# Side-chain changes in a nanobody against a Bacillus response regulator

The target, a response regulator from the Bacillus cereus group (possibly one domain of it): MQKVVLGMKYEPFYKFFLDHFQGDFDICETNINKFEDVNTYVSQYKPEVLIFAEQFLEFEDEDNKDEKIIELIKSLSKNIRVCYMCIRNIDDPFFDQLKELGITDIFYTPEIDMNRIKQQLKKRANKDNVVFYGTTEPIK

The starting nanobody: EVQLVESGGGLVQAGESLRLSCAASGSTDNILGMGWYRQPPGKQREGVAAILLYSLKDYAESVKGRFAISKANAKNTVYLQMNSLRPEDTAVYYCKVDGLRGEYWGQGTQVTVSS

Predicted structure:
């Protein structure tokens, strides 16, 4: 089973990953409160997958959040698959930067299906299997 | 600070339904989840239902299939539809809001289910 680090703070949210992913993925028991600590946990656990949810982390530098996320992704081993979760408009130019870095698993939506995330991560990551998963309703 | 206004409690007969609502106002930035807890007479407060970012929902086993939580988009208002009520559902129900930097609680609303 692939080892997963959850880059997110909120404990009830961890429960949904544990409940849906158990048996298919090995979820590391972490409680990451600050964005700046994510790389420390990744270095410690050496996961195959990092699931990163930006709304569930405190950023020291909120004004430069996008740049800090890019810096994190560039610092990670190329063997780590990054699944990025956010609530952003589909037109956000930040997504183009992520795609240029090779991020293939982007979930932008106020609503999400945990099983769809799991099924996406069970497939090989490659440029021909890039997923933008979201809703047609505008973010308000 | 976040202010919570709860409504919808009352006295009902077993098998009937109630709908609770909770509106959050004030500094509502970075709300991660909203939900309901209850304190039965003489017992500890326990979780009932929660709705998180990404519309993820969680329920206590004792209410699964009977209660439904929902949220009005853009209003920071959460609802708890309580169907097939039982005497053991009698409790003070509290709204809770989890923010990135702290949690907030409502004053509670009484739900009494008679047999």
């Amino acid at each position: 089973m692939q080892k997963v680090v959850l880059g997110m703070k909120y404990e009830p949210f961890y429960k949904f990953f544990l409940d849906h992913f158990q048996g298919d993925f090995d979820i590391c028991e972490t409680n990451i409160n600050k964005f700046e600590d994510v790389n420390t946990y990744v270095s410690q656990y050496k996961p195959e997958v990092l699931i990163f949810a930006e709304q569930f982390l405190e950023f020291e530098d909120e004004d430069n959040k996008d740049e800090k996320i890019i810096e994190l992704i560039k610092s990670l081993s190329k063997n780590i698959r990054v699944c990025y979760m956010c609530i952003r408009n589909i037109d956000d130019p930040f997504f183009d930067q992520l795609k240029e870095l090779g991020i293939t698993d982007i979930f932008y939506t106020p609503e999400i299906d945990m099983n769809r995330i799991k099924q996406q991560l069970k497939k090989r990551a490659n440029k021909d299997n890039v997923v933008f998963y979201g809703t047609t309703e505008p973010i308000k | 600070e976040v202010q919570l206004v709860e409504s919808g409690g009352g006295l009902v007969q077993a098998g009937e339904s109630l709908r609770l609502s909770c509106a959050a106002s004030g500094s509502t930035d970075n709300i991660l989840g909203m939900g309901w807890y209850r304190q039965p007479p003489g017992k500890q407060r326990e979780g009932v239902a929660a709705i998180l970012l990404y519309s993820l929902k969680d329920y206590a086993e004792s209410v699964k299939g009977r209660f439904a939580i929902s949220k009005a988009n853009a209003k920071n208002t959460v609802y708890l539809q309580m169907n097939s009520l039982r005497p053991e559902d009698t409790a003070v129900y509290y709204c809770k809001v989890d923010g990135l930097r702290g949690e907030y609680w409502g004053q509670g609303t009484q739900v009494t289910v008679s047999s």

The target site combined helical residues (P12, F13, F16, M114), strand residues (M85, C86) and loops around Y10, F56 and I112. The binder's CDR2 covered this largely hydrophobic surface, CDR1 touched target Y10 and F56, and CDR3 reached the charged K9 and E58.

Every structure and binding outcome here was computed, and nothing was measured. Each trial altered the best design so far, called the reference. Numbering is sequential along each chain, and residues are the binder's unless assigned to the target.

## Trial 1: L53F

With L53F, the binder likely ranked below the reference. In CDR2, L53 had rested against target Q55, F56 and I87. The variant had no reliable pose, but a rigid ring may have fitted there less well than leucine.

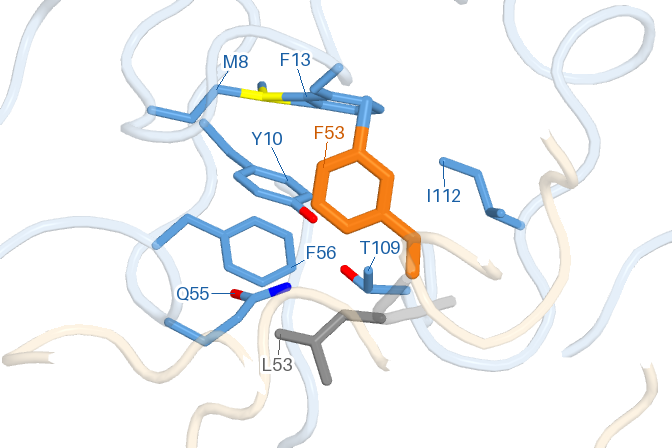
L53F near target Q55 and F56, with the old side chain gray, the new one orange and target residues blue. Throughout, dashed lines are the polar contacts of just the one model drawn; the text counts only contacts that most of the models share.

## Trial 2: K57P and L100Y

The model gave K57P with L100Y greatly impaired binding. K57 had only grazed target F16, while CDR3's L100 had lain against target L57 and E58, its backbone hydrogen-bonding to K9. No dependable pose emerged; either proline's backbone constraint or tyrosine's bulk could have been responsible.

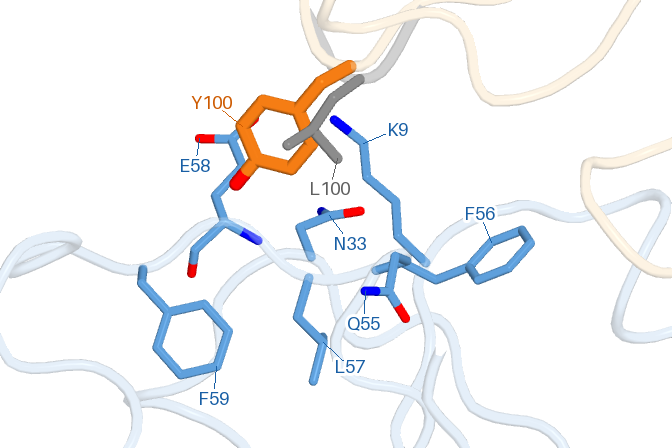
L100Y near target K9, L57 and E58, overlaid on the reference pose.

## Trial 3: L52K and R101N

The L52K, R101N variant's predicted grip was far looser. L52 had nestled among target Y10, P12, F13 and F16, and R101 had formed a salt bridge with target E58. The pose was uncertain, though burying lysine's charge among rings would plausibly be costly.

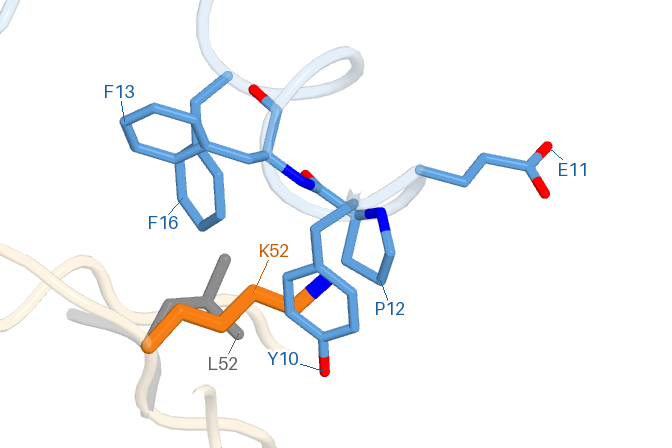
L52K near target Y10, P12, F13 and F16, overlaid on the reference pose.

## Trial 4: L32A and Y54F

The L32A, Y54F variant was predicted to bind less strongly. CDR1's L32 had touched target Y10 and F56. Y54 had sat among target F13, F56, M85, I87 and I112, hydrogen-bonding to the C86 backbone. Both side chains lost atoms, and the unresolved pose left their effects unclear.

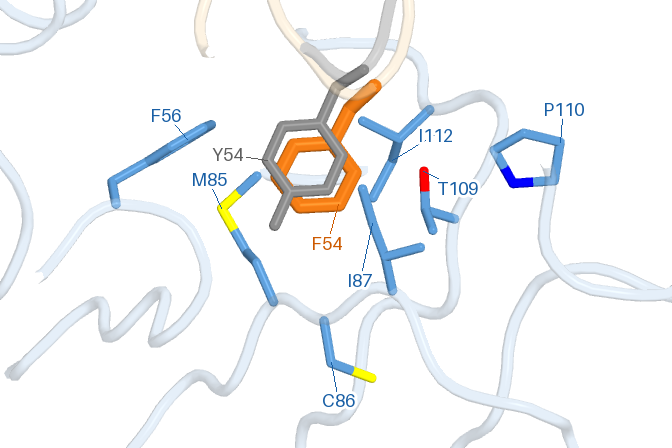
Y54F near target M85, C86 and I87.

## Trial 5: L100N

With L100N, the binder likely ranked below the reference. Asparagine only brushed target K9, L57 and E58, and R101's salt bridge disappeared. Leucine's nonpolar bulk may have steadied this part of CDR3.

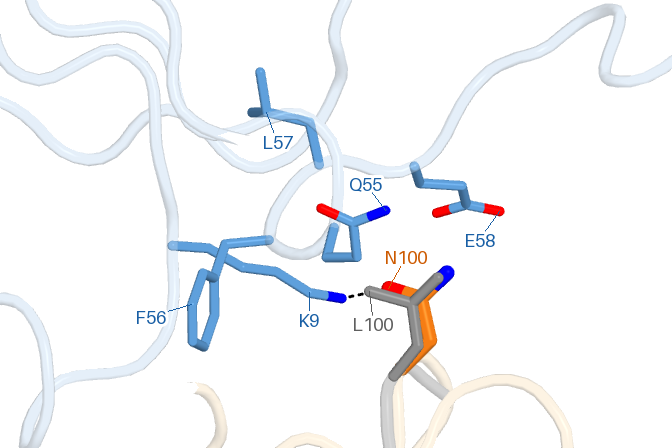
L100N near target K9, L57 and E58.

## Trial 6: Y54K and L100W

Modelled binding was severely impaired by Y54K with L100W, and no trustworthy pose remained. Lysine replaced the ring in the target's hydrophobic pocket around M85, while tryptophan added bulk beside target L57. Either could have disrupted the fit.

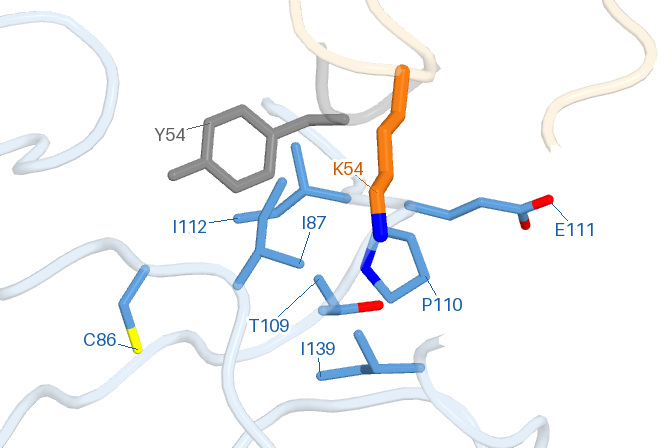
Y54K near target C86, I87 and I112, overlaid on the reference pose.

## Trial 7: Y54V and S55V

The Y54V, S55V variant's computed grip was much looser. S55 had touched target E111. The variant could not be placed reliably, but valine probably underfilled Y54's pocket and offered the glutamate no polar partner at 55.

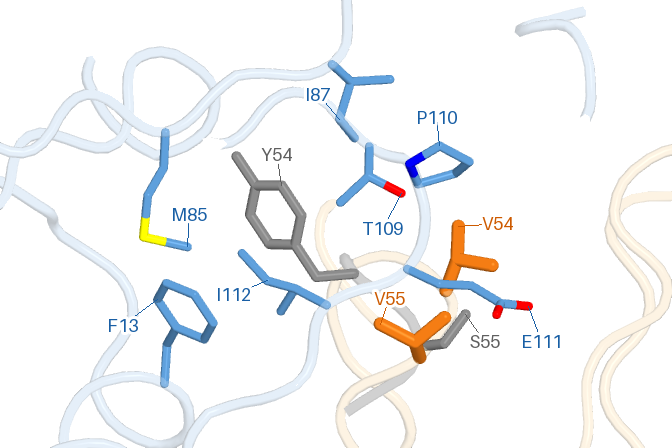
Y54V and S55V near target I87, E111 and I112, overlaid on the reference pose.

## Trial 8: L32N

L32N was predicted to bind far less strongly, and yielded no settled pose. Asparagine is close to leucine in size, so its polarity was the likelier problem against target Y10 and F56.

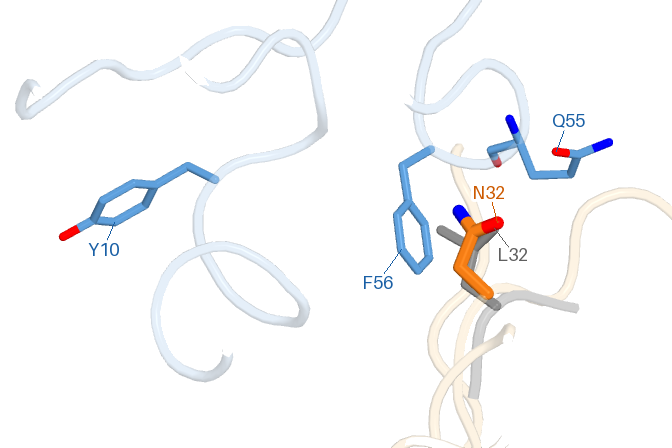
L32N near target Y10, Q55 and F56.

## Trial 9: L32V, Y54F, G99K and R101S

With L32V, Y54F, G99K and R101S, the binder likely ranked above the reference, and replaced it. V32 still touched target Y10 and F56. F54 kept the pocket but lost hydrogen bonds to target C86 and P110. K99 and S101 made no steady contact, so the salt bridge was gone, and D58 left target F16. These contacts did not explain the gain.

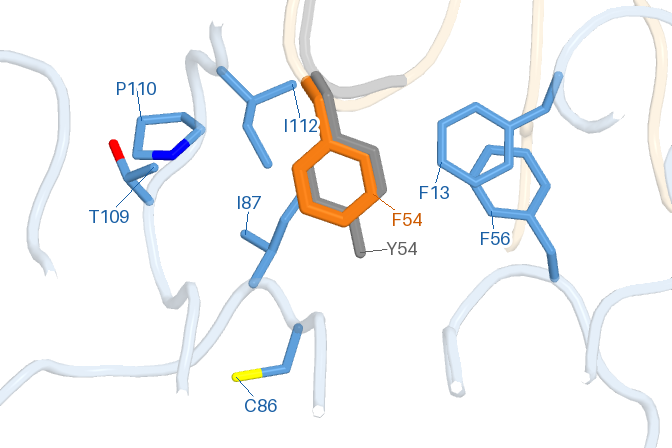
Y54F near target F13, C86 and I112.

## Trial 10: F54Y

The model gave F54Y improved binding, making it the reference. The ring's contacts and the backbone hydrogen bond with target I112 were unchanged, and the C86 bond did not return. Tyrosine was thus favored, for reasons the contacts did not reveal.

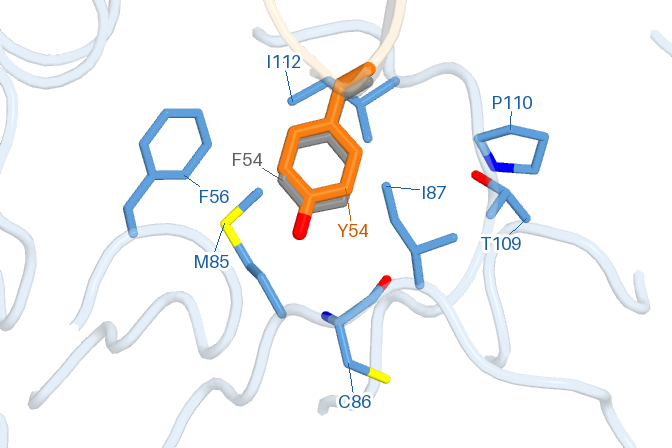
F54Y near target M85, C86 and I112.

## Trial 11: Y54F, K99G, S101R and G102S

The predicted grip loosened with Y54F, K99G, S101R and G102S. F54 kept tyrosine's contacts, and positions 99 and 102 made no steady ones. R101 regained the salt bridge with target E58 but approached the like-charged K9. That repulsion or the missing hydroxyl may have contributed.

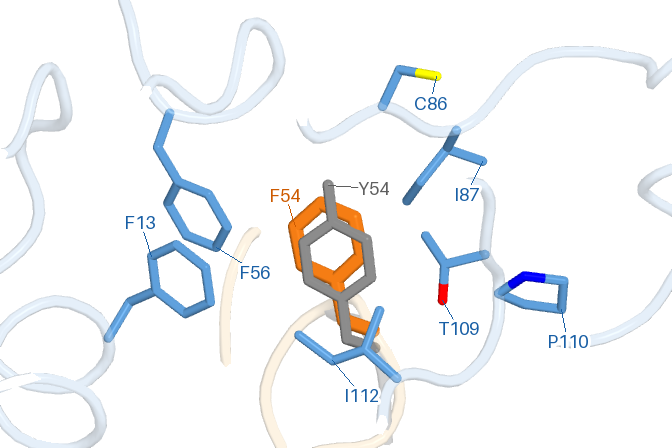
Y54F near target F56, C86 and I87.

## Trial 12: N30E and Y54F

The N30E, Y54F variant was expected to bind less strongly. CDR1 position 30 had no steady contact before or after. F54 added target T109, while L100 lost target E58. The decline fitted the preference for tyrosine, although N30E was not tested alone.

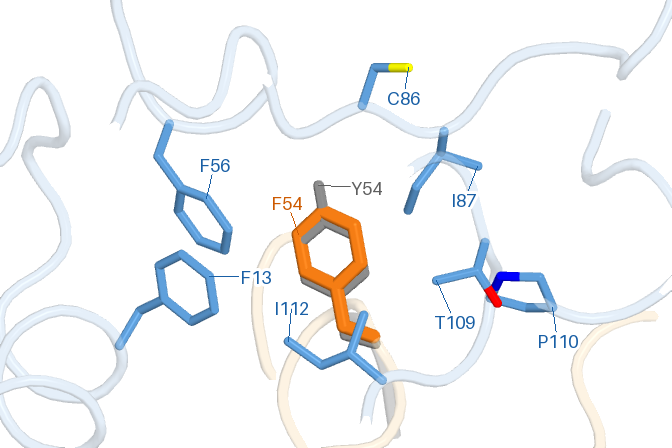
Y54F near target I87, T109 and I112.

## Trial 13: G33A and G102S

With G33A and G102S, the binder likely ranked above the reference, and both changes were kept. In CDR1, A33 packed against target Y10, which glycine had only skimmed. S102 made no steady contact, but S101 gained hydrogen bonds to target K9 and E58 as L100 lost its bond to K9. Either the added methyl or a resettled CDR3 could have helped.

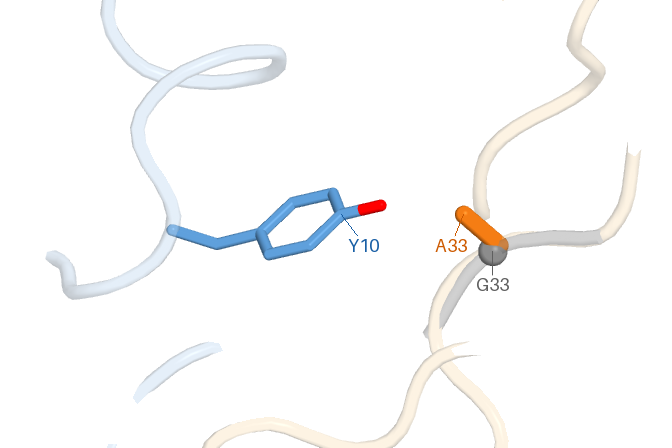
G33A beside target Y10.

## Trial 14: L56F and D98L

Modelled binding was greatly impaired by L56F with D98L. L56 had contacted target F13, F16, I112 and M114; the new ring lost F13 and reached F17, F56 and M85 on the target. L98 exchanged aspartate's hydrogen bond with target Y10 for contact with P12. V32 and A33 also left target Y10, suggesting that the binder had shifted.

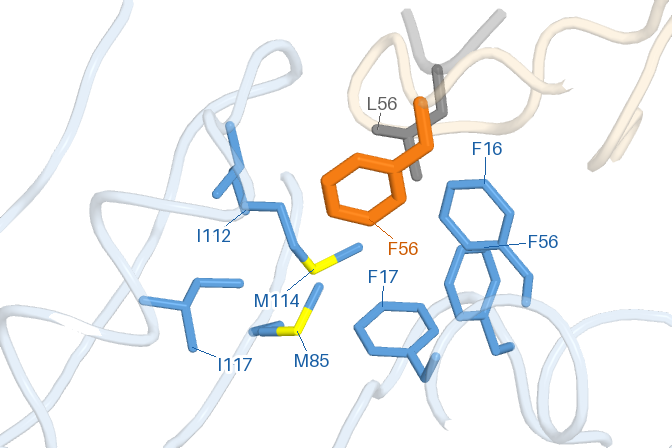
L56F near target F16, F17, M85 and M114.

## Trial 15: L53K, L56A, D98S and L100P

The computed grip was far looser with L53K, L56A, D98S and L100P. Three packing leucines and the aspartate that bonded to target Y10 were replaced together. With no credible pose, the loss could not be apportioned.

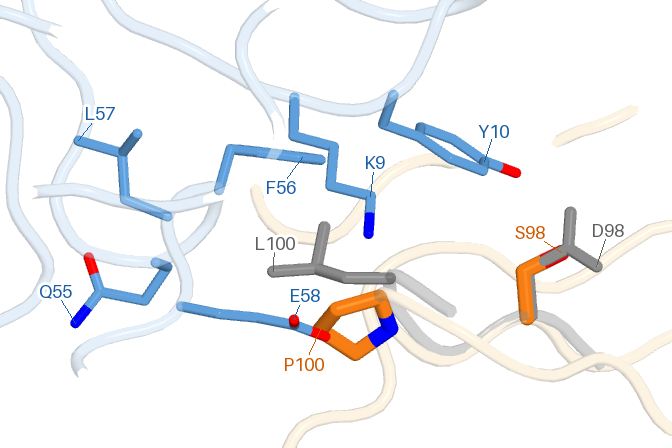
L100P and D98S near target K9, Y10 and L57, overlaid on the reference pose.

## Trial 16: V32F

V32F was predicted to bind much less strongly. The ring left valine's partners, target Y10 and F56, for K9, P12 and F13. A33 and L52 lost target Y10, and Y54 lost target F13. Phenylalanine was apparently too large for the original arrangement.

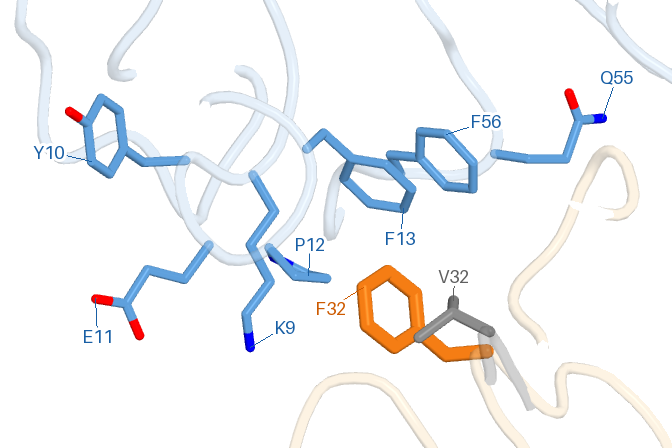
V32F near target K9, Y10, P12 and F13.

## Trial 17: V32L, A33G, Y54F and S101R

With V32L, A33G, Y54F and S101R, the binder likely ranked far below the reference. Positions 32 and 33 both lost target Y10, and F54 lost target F13 and its P110 hydrogen bond. R101 traded serine's hydrogen bonds for the salt bridge with target E58, which apparently did not compensate.

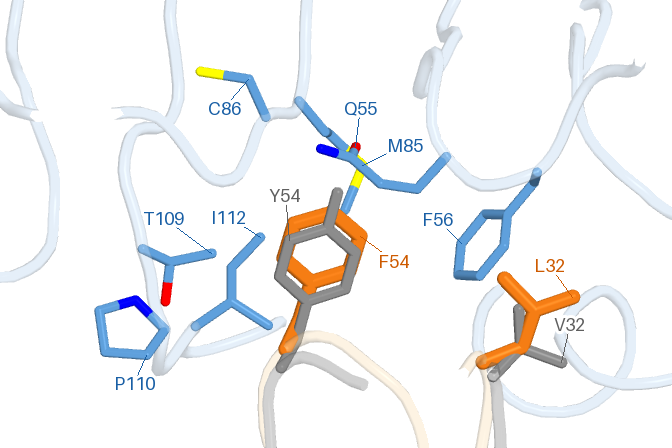
Y54F and V32L near target Q55, F56 and I112.

## Trial 18: V32M, Y54E, L100F and S101H

Modelled binding was severely impaired by V32M, Y54E, L100F and S101H, and the pose was undetermined. Glutamate brought charge to the pocket around target M85, a plausible cost, but the other three side chains also grew at contact positions.

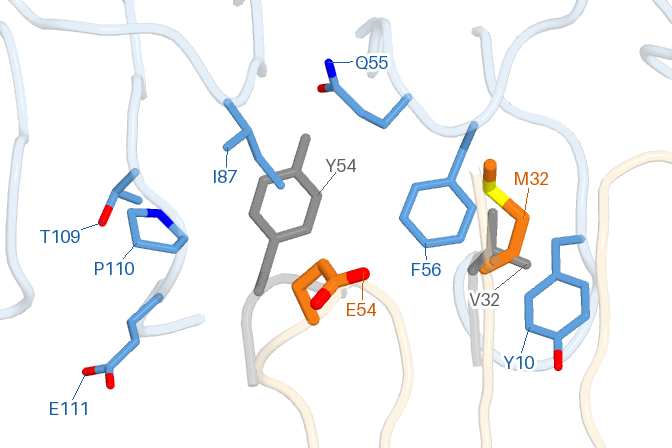
Y54E and V32M near target Y10, F56 and I87, overlaid on the reference pose.

## The final design

The best design came from trial 13 and carried L32V, G33A, G99K, R101S and G102S. It had a confidently modelled interface and was predicted to bind far better than the start.

Its sequence: EVQLVESGGGLVQAGESLRLSCAASGSTDNIVAMGWYRQPPGKQREGVAAILLYSLKDYAESVKGRFAISKANAKNTVYLQMNSLRPEDTAVYYCKVDKLSSEYWGQGTQVTVSS

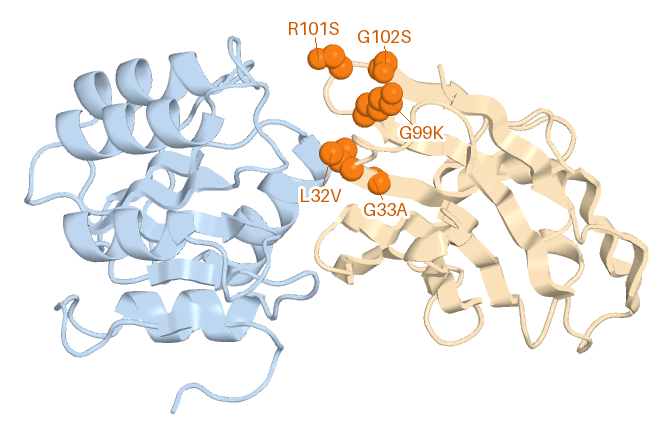
The final complex, with the target pale blue, the binder pale orange and side chains differing from the start as orange spheres.

## What this target wants

The predictions favored a hydrophobic CDR2 centred on Y54, its ring among target F13, F56, M85 and I87 and its backbone bonded to P110 and I112. Tyrosine outranked phenylalanine, and variants with charged or small residues there fared badly, though always alongside other changes. Leucines at 52, 53 and 56 covered the surrounding surface, and no variant replacing them improved.

Against target Y10, the predictions favored compact nonpolar V32 and A33, with D98 supplying a hydrogen bond. Near target K9 and E58, they favored L100 for packing and a small, neutral S101 that could bond to both charges. Support for V32, A33, D98 and S101 came from combined changes, and any role of K99 or S102 remained unexplained.

The predictions argued against polar or aromatic residues at 32, a ring at 53, asparagine at 100 and, more tentatively, charge within the hydrophobic patch.